Designing a minibinder for a bacterial PD(D/E)XK endonuclease domain-containing protein

An aspartate, set in a loop rich in leucines, was the most distinctive residue of the site on this bacterial PD(D/E)XK endonuclease domain-containing protein. All structures and binding outcomes described here were computed, and none was measured.

Target sequence: MEGFANEHIVVGLLMKKYQNVSLVDLPLLPYDIIIVFKENDKENIIRAQVKSAKDSIKFVGGTRGGVDREYKSGVKEYTQSTSTSDIVIGLRAIGKDSFEMYFVPTILIEKLNQKSISLNRIVKLKDNYPVLENCKDKKYILAKCTEYGIIS

Starting binder sequence: QSLRDRYVVNRLEAYRIVFKQSPSLADNRAARRRLRRLKRYPPQNPELRRRFRRILREIEEQIRRGQQ

Here is the predicted structure of the unmutated complex.
């Protein structure tokens, strides 16, 4: 499945920069990847969902319903939020073996209150590792996204 | 090899974090299956192997606590 391959690609790319990156690979979790940053005595844990990015990134995901076994088409739609993950990572293929990553914090997704965003609106989030590293810092994220013109 | 060792330790760390959050029954069962596979291929590097064992003990304690 392409989504599973994309998750592995993102893990591989992040492992080139960070020491503690792992695929989670569990059936009902609304995130795919855990990234751990350690500074001194503090541990900052980032939960990331991977999405394909072509012209846009969709914030809508699979299901909330694992408890009811009678779901035949069983998947209920949800929008990514701070309760499901800390960041959405959009993976864009730009060549045969070349990729870009867009780092979209769920704090921003909640502020946008929309189901997707066009890549041309978030060029400043492309490979923006400080945004990834600070994705749970609301003041930082809202200030940067205002500066970048993504929100007003 | 050393990338493989790091990958294995990182997977354990992820499951340590997951088990602290009392995963659903389905996620718990899946994580335990994956842990069994990871145990078959412990790190070869001695320092990483010690860390692996420490994290694994922590996971097992977390699992016991979640059964209260």

The 68-residue binder laid its first helix across the target, from M15 past the strand N20 to L23 and on to I34 and I45. Its second and third helices met the target loop containing that aspartate, D25. Each variant was compared with the baseline, the best design up to that point.

1. With R6M+A14S+R16K, all in the first helix, computed binding went down sharply. Binder R6 had hydrogen-bonded to target Q19 and the M15 backbone, A14 had rested on target I34, and R16 had paired with target E43. Methionine cannot donate such bonds and serine is more polar than alanine, but the variant could not be placed reliably enough to tell which change mattered.

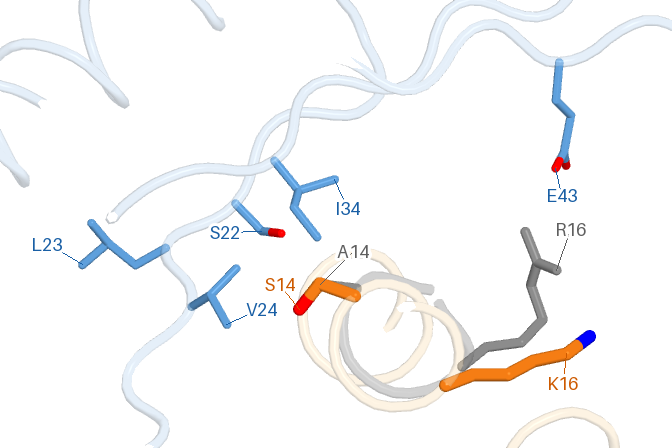
A14S and R16K near target I34 and E43, with old side chains in gray, new ones in orange and target residues in blue. The close-ups each come from a single predicted structure, whose polar contacts are dashed; the text goes by what most predictions agree on, which may be fewer bonds.

2. Y7Q+R16T came out behind in the prediction. Binder Q7 still lay against target M15, but the short, neutral T16 gave up the salt bridge to target E43. Binder R6 also lost its hold on target M15 and Q19, losses that apparently outweighed new bonds from binder E13 to target N20 and K38.

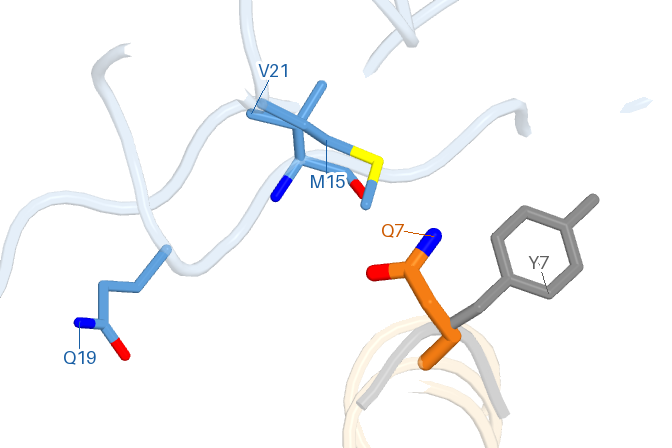
Y7Q beside target M15, Q19 and V21.

3. Predicted affinity fell steeply with R6F+E13G+R51I, and no dependable binding position emerged. Binder E13 and R51 had sat near like charges, target E43 and K38 respectively. Any relief from removing them may have been outweighed by the loss of R6's hydrogen bonds or by glycine loosening the first helix.

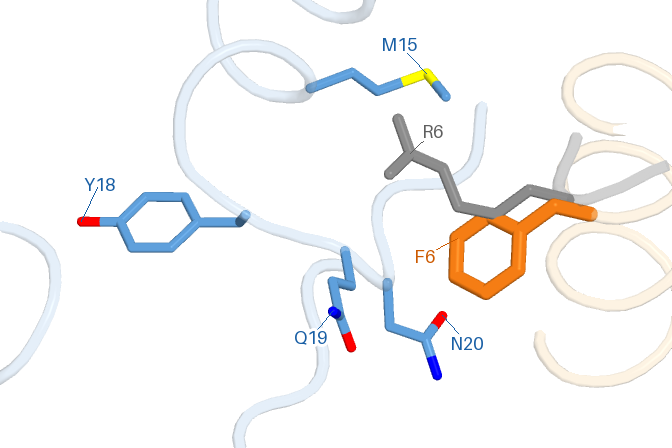
R6F with target M15, Y18, Q19 and N20.

4. R11K+E13R+Y15F was far less likely to bind, by the model. Binder R11 and Y15 had hydrogen-bonded to the target backbone at L23 and V24. Lysine has fewer donors than arginine and phenylalanine lacks the hydroxyl, while R13 could have been repelled by target K38. With the complex uncertain, these remained conjectures.

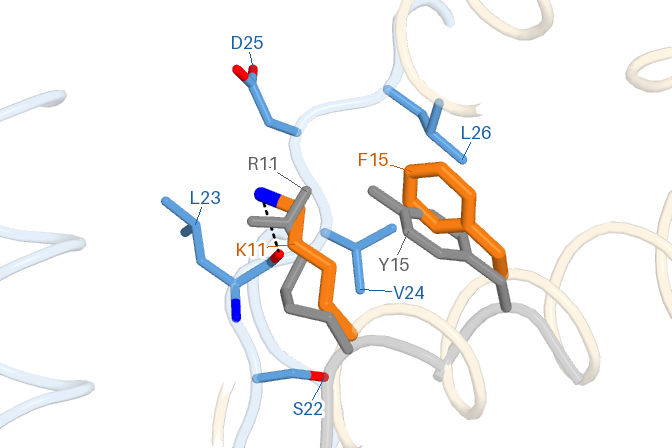
R11K and Y15F along target S22 to L26.

5. R6N+E13K+A14V also finished far behind in the prediction, without a settled placement. Asparagine may have been too short to reach R6's partners, and β-branched valine too bulky where binder A14 had met target I34. Reversing the charge at binder position 13 did not compensate.

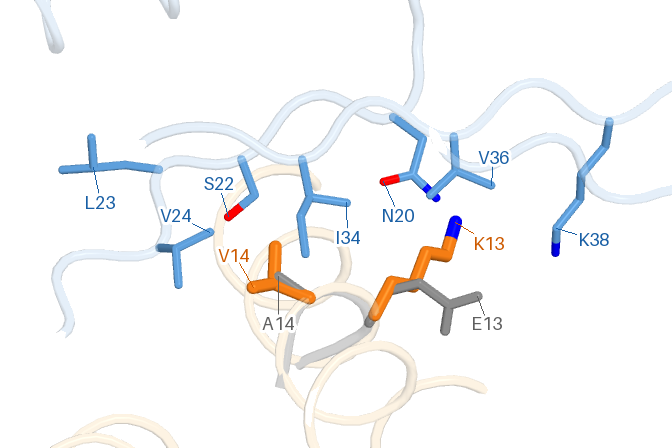
E13K and A14V, laid onto the earlier design's pose, near target N20, I34 and K38.

6. Computed binding went down with E13S+R53E. Serine removed the like charge near target E43 but found no lasting partner, and binder position 53, in the fourth helix, had none before or after. Binder R6 lost its bond to the target M15 backbone, and V18 and A26 slipped off target L26 and L28. The contacts did not reveal which change was responsible.

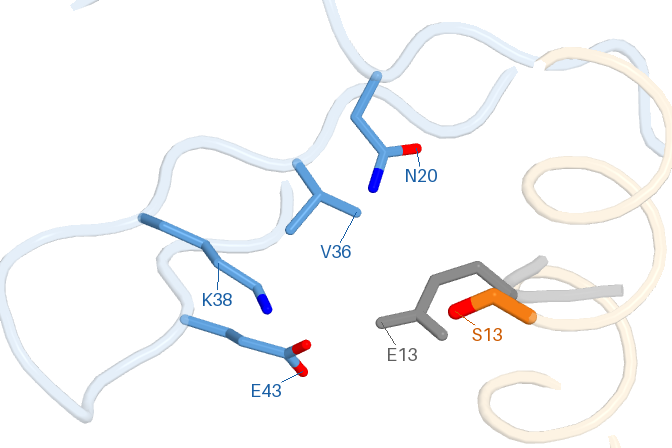
E13S among target N20, V36, K38 and E43.

7. I17V+D27A+R34N brought a large fall in predicted affinity, and the model could not position the binder with confidence. Binder I17 had covered target I34 and I45, D27 in the second helix had lain along target L26 to L28, and R34 in the third had formed a salt bridge with target D25. Every replacement was shorter, so several supports may have weakened at once.

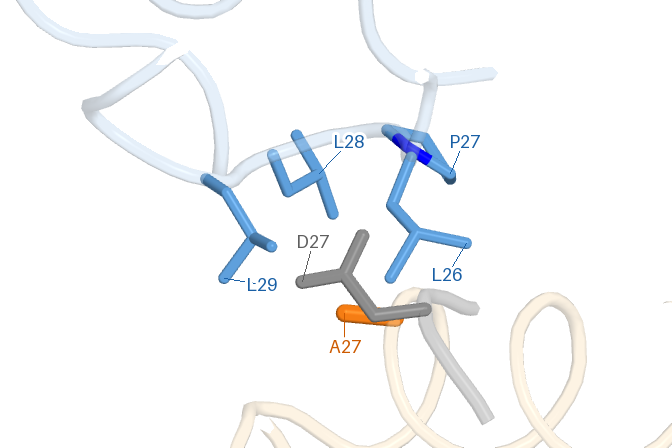
D27A beside the target loop from L26 to L29.

8. Q21V+R34K was less likely to bind, by the model, and its placement was doubtful. Binder Q21, in the first helix, had only grazed target Y31 and R47. Lysine kept the charge facing target D25, though it offers fewer hydrogen bonds than arginine. Either change could have contributed.

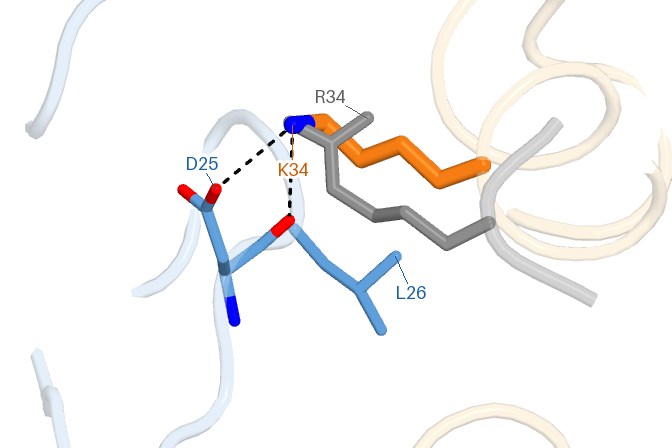
R34K next to target D25 and L26.

9. Predicted affinity fell with R6Q+R51K. Binder Q6 still touched target Q19 but lacked arginine's hydrogen bonds, a plausible cost, and K51 left the like charge beside target K38. Binder R11 and Y15 switched from the target backbone to D25, while Y7 took up a backbone bond to target L23.

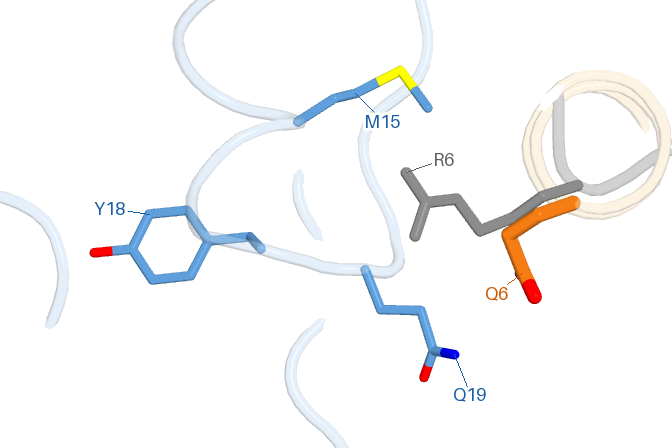
R6Q with target M15, Y18 and Q19.

10. With S22Q+L25M+A30T, computed binding went up, and all three changes entered the baseline. Binder M25, in the second helix, reached target P27, where leucine had made no lasting contact. Binder T30 stayed on that proline as alanine had, and Q22, in a loop, brushed target L29. Methionine's long, flexible side chain probably suited this nonpolar surface, although its effect was not isolated. Binder R11 and Y15 shifted to target D25, but a similar shift in variant 9 had not sufficed.

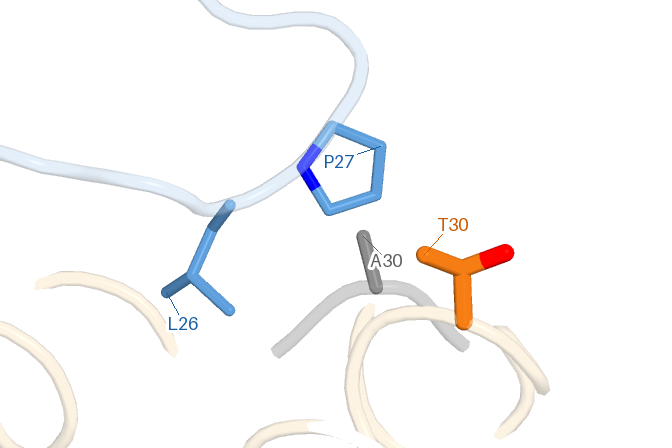
A30T beside target L26 and P27.

11. Y7I+E13S came out far ahead in the prediction, and both changes were carried forward. Binder I7 kept a nonpolar contact with target M15. In the baseline, E13 had paired with target K38 while sitting close to target E43; serine dropped both interactions and hydrogen-bonded to target N20. Binder R6 gained bonds to the backbone of target Y18 and Q19, and R11 bonded to target S22. Smaller side chains may have let the helix seat better. Since E13S had also appeared in the unsuccessful variant 6, its value may have depended on context.

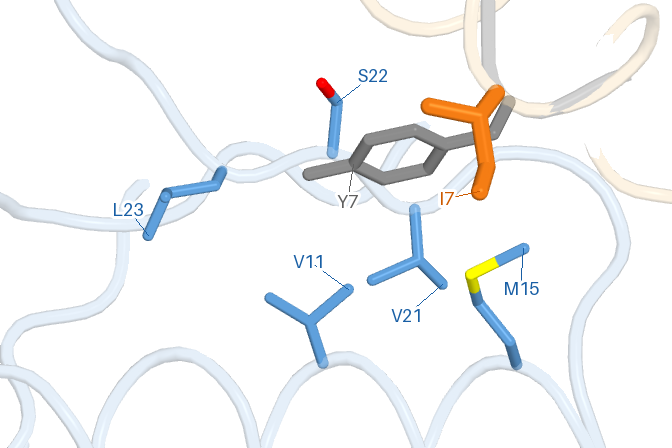
Y7I with target V11, M15 and V21 to L23.

12. Predicted affinity dropped heavily with I17K+V18T+F19Y, and no credible complex was obtained. Binder I17 had covered target I34 and I45, V18 had met target L26 and L29, and F19 had skimmed L26. Putting a charge and hydroxyls against this hydrophobic patch was probably unfavorable.

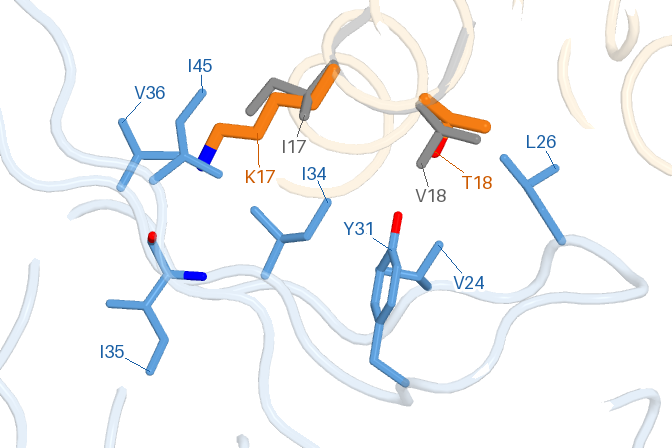
V18T and I17K, laid onto the earlier design's pose, near target L26, Y31, I34 and I45.

13. L3I+Q22L+R34E came out behind in the prediction. Binder position 3 lost a faint contact with target M15, and L22 touched target L29 as lightly as glutamine had. Binder E34 no longer engaged target D25, as expected of two acids, making it the likeliest cause. Packing also lapsed from binder R11 and Y15 to D25, and from M25 to target P27.

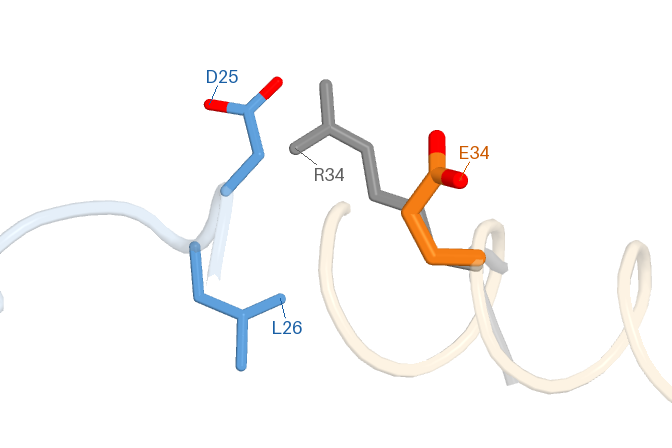
R34E near target D25 and L26.

14. Computed binding went down markedly with Y15W+V18A+R34K. Binder W15 exchanged the hydrogen bond to target D25 for one to the V24 backbone, and A18 only skirted the leucines that valine had rested on. Binder K34 formed a salt bridge with D25, but R11 lost its own, along with its side-chain bond to target S22. Thinner packing and a disturbed polar network probably both contributed.

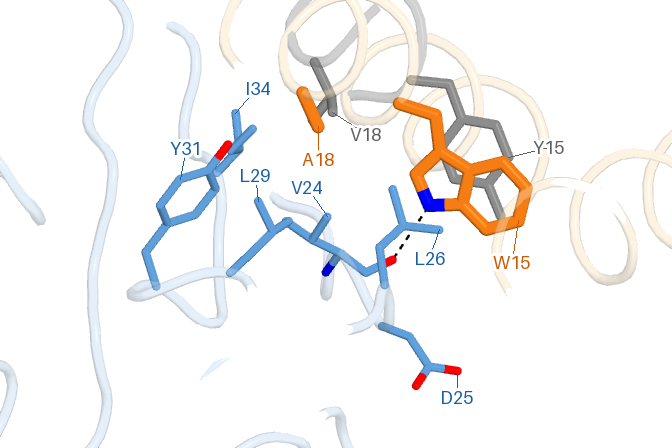
Y15W and V18A among target V24, D25, L26, L29, Y31 and I34.

15. V18A+F19Y+R34W was much less likely to bind, by the model. Alanine again seemed too small for target L26 and L29, binder Y19 made no lasting contact, and W34 lost the hydrogen bond to the target D25 backbone. Binder R6 also released the backbone of target Y18 and Q19. A new bond from binder Q21 to target Y31 did not make up the difference.

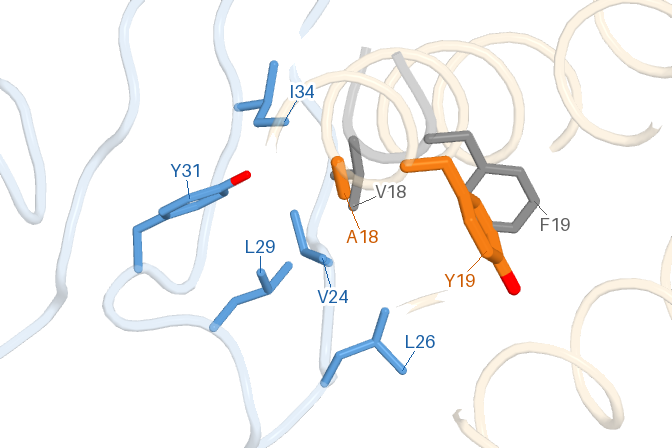
V18A and F19Y with target V24, L26, L29, Y31 and I34.

16. Predicted affinity fell with L3F+R34Y. Binder F3 made fuller contact with target M15 than leucine had, and Y34 still leaned on target D25, but without arginine's backbone bond. Binder R11 lost its links to target S22 and D25, suggesting that added packing could not replace these polar contacts.

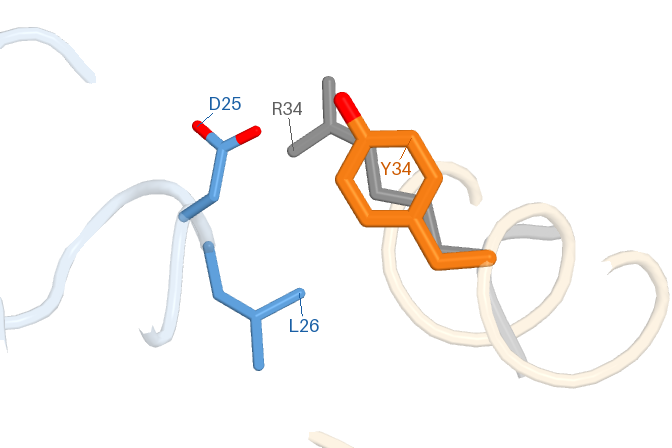
R34Y beside target D25 and L26.

The best design was variant 11, Y7I+E13S+S22Q+L25M+A30T relative to the start. It was predicted to bind far better than the starting binder, with a confidently modelled interface.

Final binder sequence: QSLRDRIVVNRLSAYRIVFKQQPSMADNRTARRRLRRLKRYPPQNPELRRRFRRILREIEEQIRRGQQ

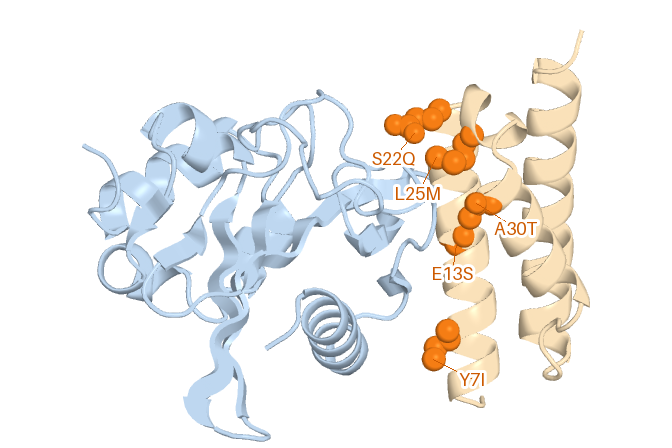
The final complex, with the target in pale blue, the binder in pale orange and side chains that differ from the start as orange spheres.

Because changes always came in groups, the preferences at single positions remain inferences. The predictions favored long hydrogen-bond donors along the target's exposed backbone and around its aspartate: binder R6 at target M15, Y18 and Q19, with binder R11, Y15 and R34 surrounding target D25. Binder N10 bonded to the backbone of target Q19 and V21 in both the starting and final designs, although it was never varied. A small, neutral serine at binder position 13 suited target N20 in the final context, and R16 supplied a counter-charge to target E43.

The nonpolar surfaces favored binder I7 on target M15, a small A14 on target I34, I17 across target I34 and I45, V18 on target L26 and L29, and M25 and T30 against target P27. The predictions argued against shrinking binder positions 17 and 18 or making them polar, and against an acid facing target D25. Every variant that replaced binder R6 or R34 fell behind in computed binding, even when lysine preserved the charge at position 34.